The surface this antibody Fv covers is a mostly helical patch on the RGS domain of human Regulator of G-protein signaling 12, where exposed hydrophobic side chains lie among charged ones. Every structure and binding outcome here comes from prediction, and none has been measured.

Target: SFERLLQDPVGVRYFSDFLRKEFSEENILFWQACEYFNHVPAHDKKELSYRAREIFSKFLCSKATTPVNIDSQAQLADDVLRAPHPDMFKEQQLQIFNLMKFDSYTRFLKSPLYQECI

Starting design: VH: EVQLVQSGAEVKKPGASVKVSCKASGYTSDKVYVHWVRQAPGQGLEWIGGILPIFSYTKYRQKFQGRVTMTADTSTSTVYMELSSLRSEDTAVYYCARGPDGDDDGIPQLRLEVWGQGTLVTVSS VL: DVQVTQSPSSLSASVGDRVTITCRSSQSLLDVEGTSLLSWYLHKPGKAPQLLIYEASTRASGVPDRFSGSGSGTDFTLTISSLQPEDFATYYCMQYFTSLLTFGQGTKVEIK

This is the structural model for those sequences.
Amino acid sequence: SFERLLQDPVGVRYFSDFLRKEFSEENILFWQACEYFNHVPAHDKKELSYRAREIFSKFLCSKATTPVNIDSQAQLADDVLRAPHPDMFKEQQLQIFNLMKFDSYTRFLKSPLYQECI
Amino acid sequence: EVQLVQSGAEVKKPGASVKVSCKASGYTSDKVYVHWVRQAPGQGLEWIGGILPIFSYTKYRQKFQGRVTMTADTSTSTVYMELSSLRSEDTAVYYCARGPDGDDDGIPQLRLEVWGQGTLVTVSS
Amino acid sequence: DVQVTQSPSSLSASVGDRVTITCRSSQSLLDVEGTSLLSWYLHKPGKAPQLLIYEASTRASGVPDRFSGSGSGTDFTLTISSLQPEDFATYYCMQYFTSLLTFGQGTKVEIK
């Protein structure tokens, strides 16, 4: 399953290579950054603030270096960075998870890279 | 039967933008990419990009990145392609196209089975 | 990026002739099920392109059986067994192995 693939470091490496060849590697990078962020303790305000700013600037802001394609209703304004919490990116993470599962994962399963992985 | 109906011909000046619509008639799935392909005079077919409407997810050929925007309105089964900073070499017939409906596995199909009638965009001073 | 190159660029033929057009891909288009993800299109001026062949050899619905596709991996051929008046057009191959679709440059089939 896709959920198991994302938990397997070898599987993620092959899937990331597939996404790179389709110019969509930003999706897995974003998902992984959010996964790490979700596990930052709520009381660790310095780490939350640091990681939230990194995720926002790399993936989500209008001048992001590695932008992901988020629905306009799920767009975040930068003022959310004033009070970050571990759940703040979960909606965006789910959106990208569902995109990858529907689109990229189904083609990956038919790819030569998947055959090498198994 | 699905048909793709595009908006009418456009005449634009260099530097302007154009927005072409592509409306699906009949029942169609939001889980199928809609692609845009153009043909300039004397040239072959050129893929511009595509949109997967259910996710508003877009992919563009690198040469169009930064100038093209594709959007979808799933409530009206319409996709749009907007091309900005127009130049004379953008004069072309623009087609929308999509893959087949009804794949049992739900896997996006990337062959171009259904085509719109084309929209002539003329860029001239 | 996957490139596809057609040969010839143009040809002249008469009604009834057998016509062969080739398409070569810069990399293999085979998926793990052994399917080659290459399609062929017909395009006439003033009309929308029309899908003829997909998966290298499968005719699209409504396409006459004089059109056939063959080849696998990197080398593909479109054959028109007996050219009809409506077949004078430009033909394109397209790879769809990746989601970044690529057309060949086209082959114009003209009346002799």

Numbering is sequential along each chain, and binder residues are marked heavy or light. At the start, heavy CDR-H1 and CDR-H2 gather around target Leu99, Phe102 and Asp103, while the light chain meets target Phe23 and the stretch from Lys110 to Gln115. Each variant is compared with the working design, the best so far.

What does heavy G106P+P108I do in CDR-H3?

It probably impairs predicted binding and is not kept. Heavy Pro106 reaches target Asp103, Thr106 and Arg107, where glycine has no steady contact, but heavy Ile108 finds no lasting partner. Despite gains elsewhere, heavy Leu52 leaves target Asp103 and heavy Lys59 loses its hydrogen bond to the target Glu22 backbone, which may cost more.

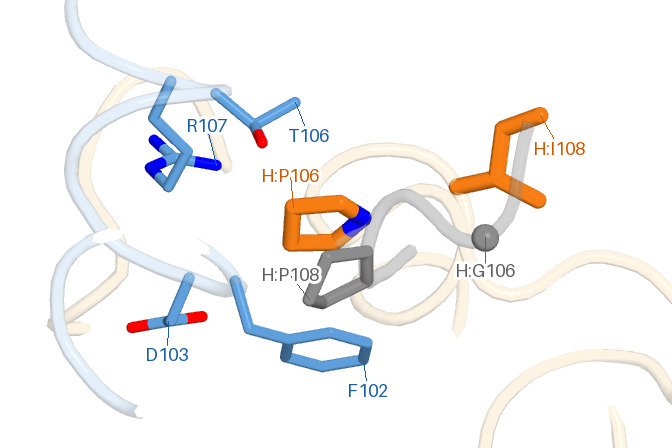
Heavy G106P+P108I by target Phe102, Asp103, Thr106 and Arg107, with the old binder laid onto the new pose, old side chains gray, new ones orange and target residues blue. The close-ups each come from a single predicted structure, whose polar contacts are dashed; the text follows the consensus of the predictions, so the two can differ.

How does light S99A fare in CDR-L3?

It is predicted to be tolerated, without benefit, so serine stays. The serine only grazes target Glu22 and Arg107, while alanine hydrogen-bonds to Glu22 through its backbone. The hydroxyl seems dispensable.

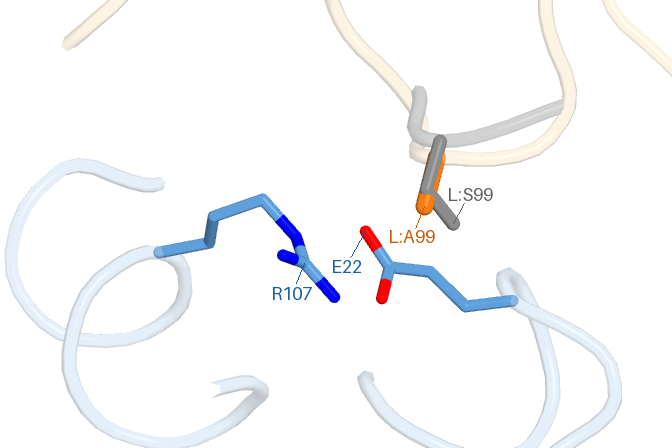
Light S99A beside target Glu22 and Arg107.

What comes of heavy I107T in CDR-H3?

Predicted binding is slightly stronger, and this becomes the working design. Isoleucine rests on target Thr106, whereas the smaller, polar threonine lies against target Lys110 and hydrogen-bonds to it. Heavy Asp105 also gains a salt bridge to that lysine, so the benefit may come from how the loop settles.

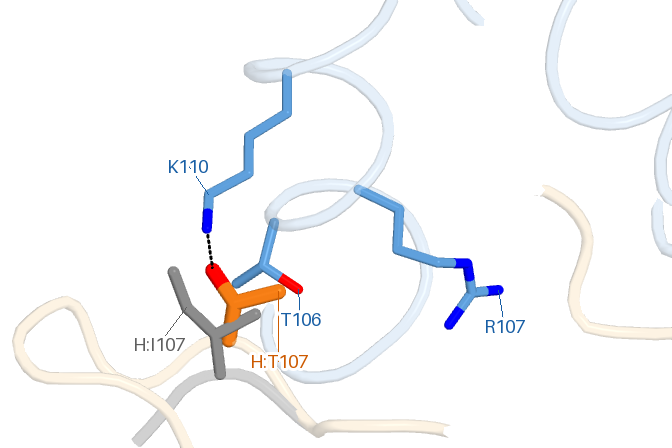
Heavy I107T with target Thr106, Arg107 and Lys110.

And heavy P108I + light V32S?

The score is about level, and neither is kept. Heavy Ile108 retains proline's contact with target Phe102 and adds Asp103. In CDR-L1, light Ser32 adds a hydrogen bond to the target Lys110 backbone but gives up valine's contact with Ser111. Other contacts form while heavy Thr107 loses its hydrogen bond, so gains and losses may cancel.

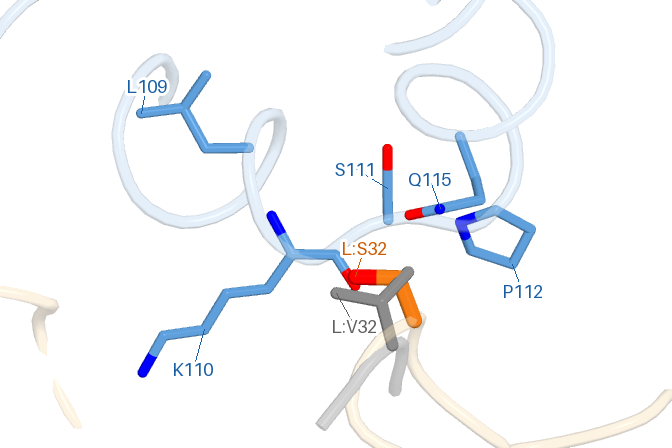
Light V32S with target Lys110, Ser111 and Gln115.

What happens with heavy Y33H+P108K?

The pair is predicted to impair binding and is dropped. In CDR-H1, histidine preserves tyrosine's hydrogen bond to target Asp103 but not its packing. Heavy Lys108 loses proline's contact with target Phe102. Thinner coverage of these neighbouring residues is a plausible cause, though either substitution could be responsible.

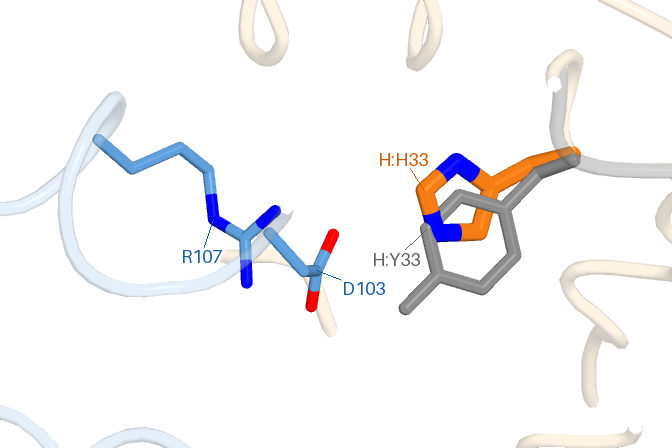
Heavy Y33H near target Asp103 and Arg107.

How does the interface respond to heavy L52F+P108W?

Predicted binding is far weaker, and the working design stands. Heavy Leu52 in CDR-H2 fits against target Phe102 and Asp103, and heavy Pro108 also meets Phe102. The variant cannot be placed reliably, so its contacts are unknown. Two bulkier aromatic side chains may crowd an already filled space.

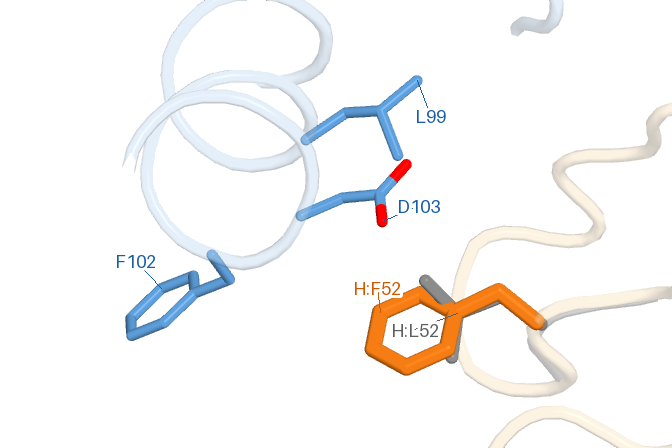
Heavy L52F with target Leu99, Phe102 and Asp103.

What about heavy Y33N+L110Q?

This variant is far inferior by the score and is discarded. Beforehand, heavy Tyr33 both packs against and hydrogen-bonds to target Asp103, while heavy Leu110 in CDR-H3 only brushes target Arg107. No dependable arrangement emerges afterwards. Losing the tyrosine looks the likelier cause, but it is not tested alone.

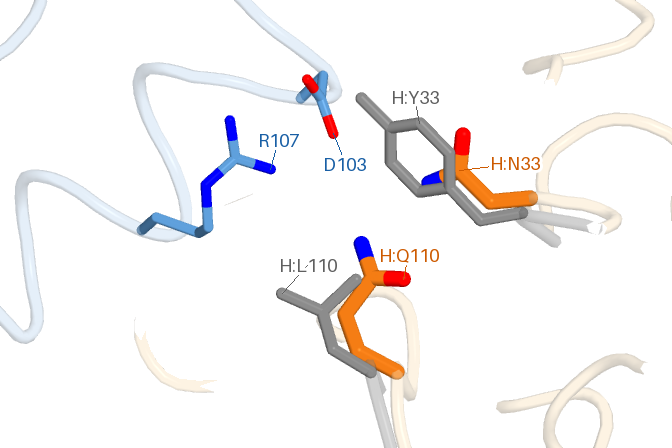
Heavy Y33N+L110Q with target Asp103 and Arg107.

Where does heavy K59R+D105W lead?

It is predicted to be severely damaging and is not kept. Heavy Lys59 in CDR-H2 makes a salt bridge with target Glu22 and bonds to its backbone, while heavy Asp105 pairs with target Lys110. The new pose is too uncertain to read. Arginine keeps the charge but changes the bonding geometry, and tryptophan replaces a charge with bulk; either could matter.

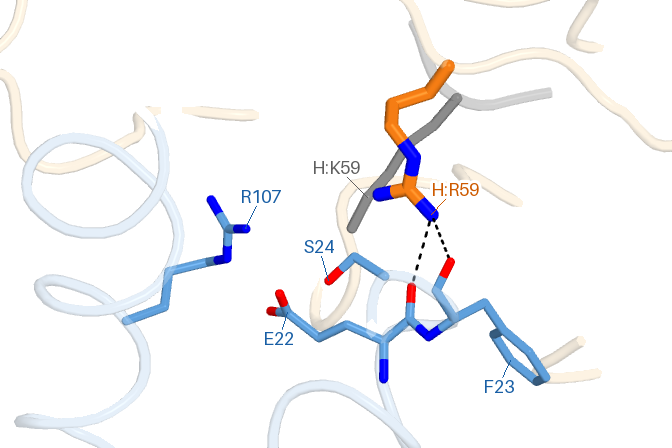
Heavy K59R among target Glu22, Phe23, Ser24 and Arg107.

What is the effect of heavy T107V + light T58N?

Predicted binding is essentially unchanged, and both threonines stay. Heavy Val107 still lies against target Lys110 without the hydrogen bond, and light position 58 in CDR-L2 has no steady contact either way. That bond appears inessential, although new contacts, including a salt bridge from light Glu33 to target Lys110, may compensate.

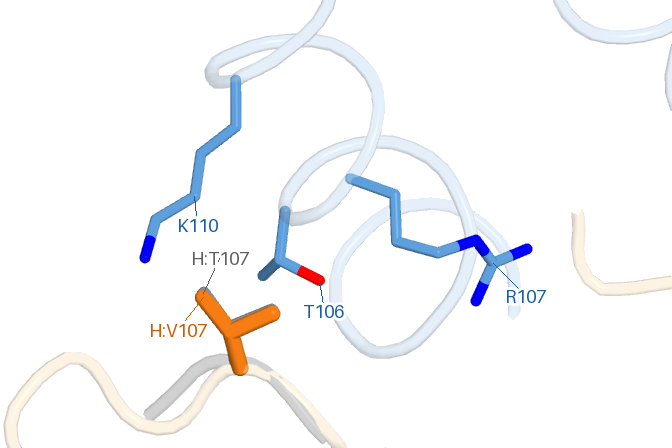
Heavy T107V beside target Thr106, Arg107 and Lys110.

How does heavy F55T + light E33M turn out?

It is predicted to impair binding greatly and is set aside. Heavy Phe55 in CDR-H2 spreads across target Asn98, Leu99 and Phe102, whereas light Glu33 in CDR-L1 scarcely reaches target Lys110. With no trustworthy pose for the variant, one can only infer that threonine is too small to replace the ring.

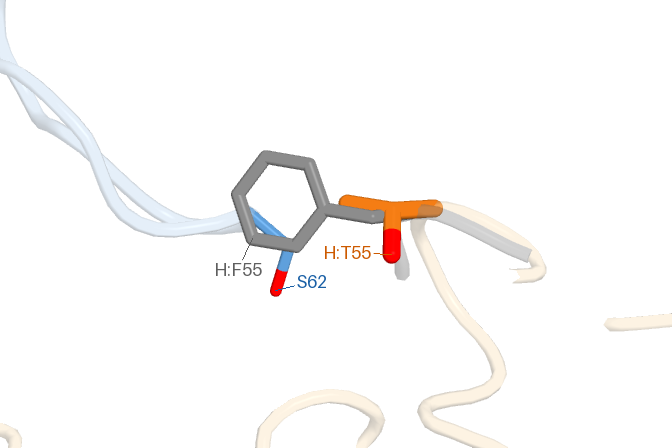
Heavy F55T with target Ser62, the old binder laid onto the new pose.

What follows from heavy Y33N+P108V?

Predicted binding is much weaker, so neither is adopted. The original residues engage target Asp103 and Phe102 respectively, and the variant has no reliable placement. Every variant replacing heavy Tyr33 fares worse, which suggests its ring matters, though each carries a second substitution.

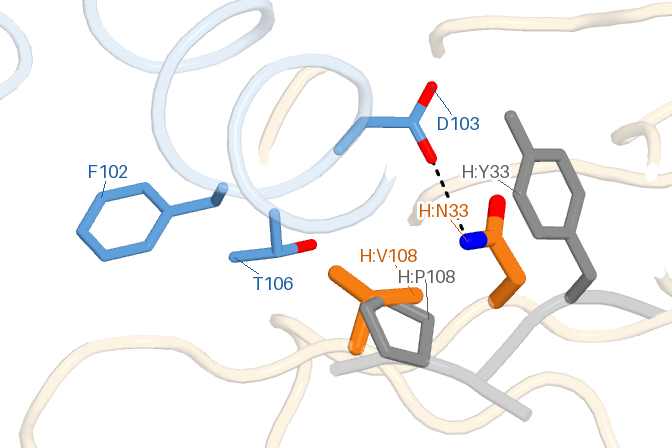
Heavy Y33N+P108V with target Phe102, Asp103 and Thr106.

What does light V32N+T98N do?

It is predicted to be advantageous, and both join the working design. Light Asn32 keeps valine's backbone-to-backbone bond with target Lys110 and adds hydrogen bonds to the backbone of Leu109, Lys110 and Ser111. An amide plausibly suits the exposed backbone at this helix end. In CDR-L3, light Asn98 rests on target Glu22, which threonine only skims. Heavy Thr107 loses its hydrogen bond, and the net gain cannot be assigned to either substitution alone.

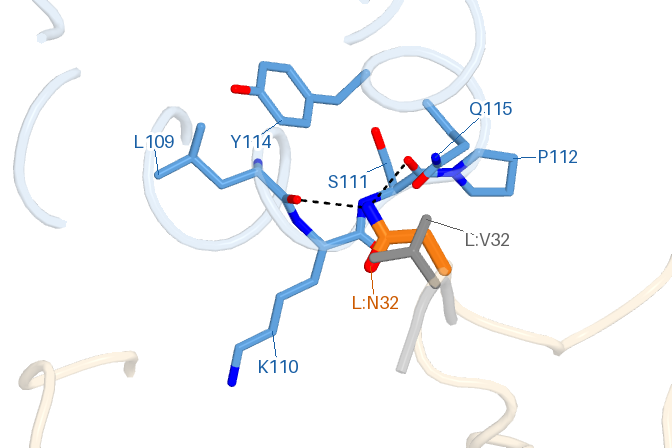
Light V32N with target Leu109, Lys110, Ser111 and Gln115.

How does heavy K59N+T107Y compare?

By the score it is far inferior, and it is dropped. In the working design, heavy Lys59 bonds to the target Glu22 backbone and heavy Thr107 now sits against target Thr106. The variant's contacts cannot be established. Asparagine may fall short of lysine's reach, or tyrosine may be too large for its site.

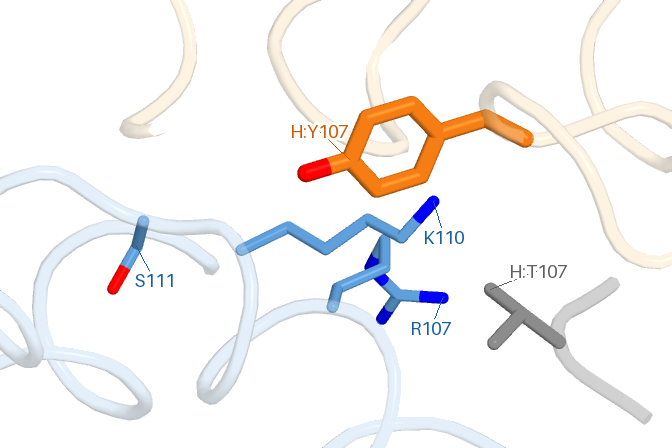
Heavy T107Y near target Arg107, Lys110 and Ser111, the old binder laid onto the new pose.

And light T35D+S99P?

The pair is predicted to improve binding and is carried forward. Light Pro99 nestles against target Glu22 and Arg107, which serine hardly reaches, and may steady CDR-L3. Light Asn98 trades its Glu22 contact for a bond to the target Lys21 backbone, and heavy Lys59 gains one to the target Phe23 backbone while escaping the like charge of Arg107. Light position 35 in CDR-L1 has no steady contact before or after, so contacts cannot explain any part it plays.

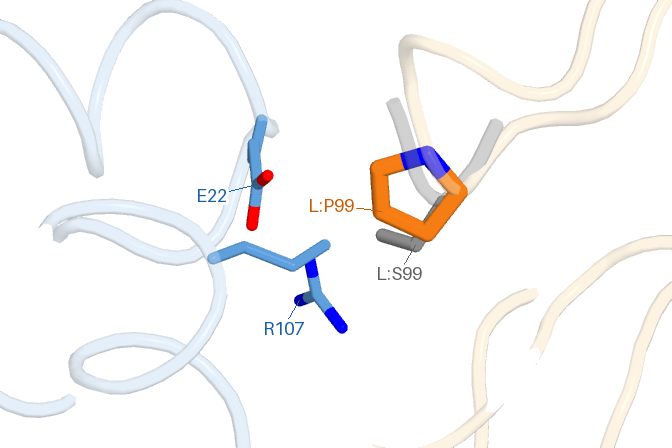
Light S99P beside target Glu22 and Arg107.

What comes of heavy T58Q + light P99E?

It is predicted to be highly damaging and is not kept. Light Glu99 forms a salt bridge with target Arg107, but loses proline's packing and sits near the like charges of target Glu22 and Asp103. In CDR-H2, heavy Gln58 hydrogen-bonds to target Asn69, which threonine only grazes, while heavy Ser56, heavy Lys59 and light Asn32 each lose a hydrogen bond. Repulsion and these losses probably outweigh the new contacts.

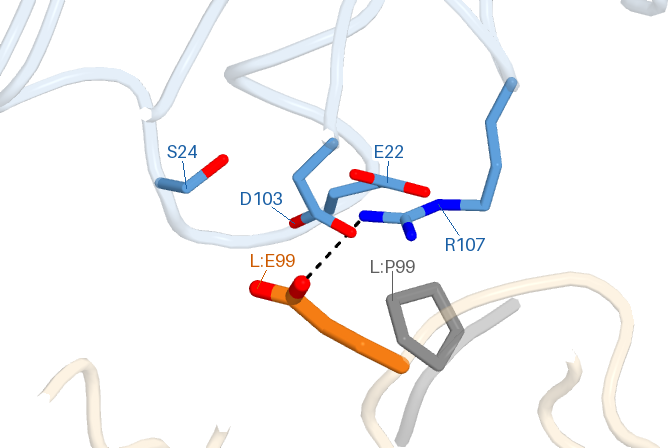
Light P99E among target Glu22, Ser24, Asp103 and Arg107.

Which design comes out best overall?

It carries heavy I107T and light V32N+T35D+T98N+S99P. Its predicted binding is far stronger than that of the start, and its interface is modelled with confidence.

Final design: VH: EVQLVQSGAEVKKPGASVKVSCKASGYTSDKVYVHWVRQAPGQGLEWIGGILPIFSYTKYRQKFQGRVTMTADTSTSTVYMELSSLRSEDTAVYYCARGPDGDDDGTPQLRLEVWGQGTLVTVSS VL: DVQVTQSPSSLSASVGDRVTITCRSSQSLLDNEGDSLLSWYLHKPGKAPQLLIYEASTRASGVPDRFSGSGSGTDFTLTISSLQPEDFATYYCMQYFNPLLTFGQGTKVEIK

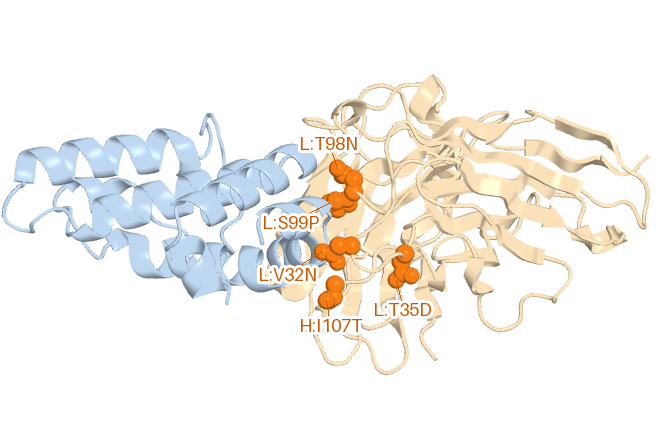
The whole final complex, target pale blue and binder pale orange, with side chains that differ from the start as orange spheres.

What does this target want from a binder?

The predictions favor aromatic residues at heavy 33, 55 and 57, with a moderately sized leucine at heavy 52, covering target Leu99, Phe102 and Asp103. Around that core they favor side chains that hydrogen-bond to the target's backbone: lysine at heavy 59 and asparagine at light 32 and 98. Compact residues suit the CDR3 loops, with threonine or valine at heavy 107 and proline at heavy 108 and light 99.

They disfavor shrinking heavy Tyr33 or Phe55, crowding target Phe102 with larger rings, replacing heavy Lys59, and placing an acid near target Glu22 and Asp103. Most of these lessons rest on paired substitutions, so the share of each position remains an inference.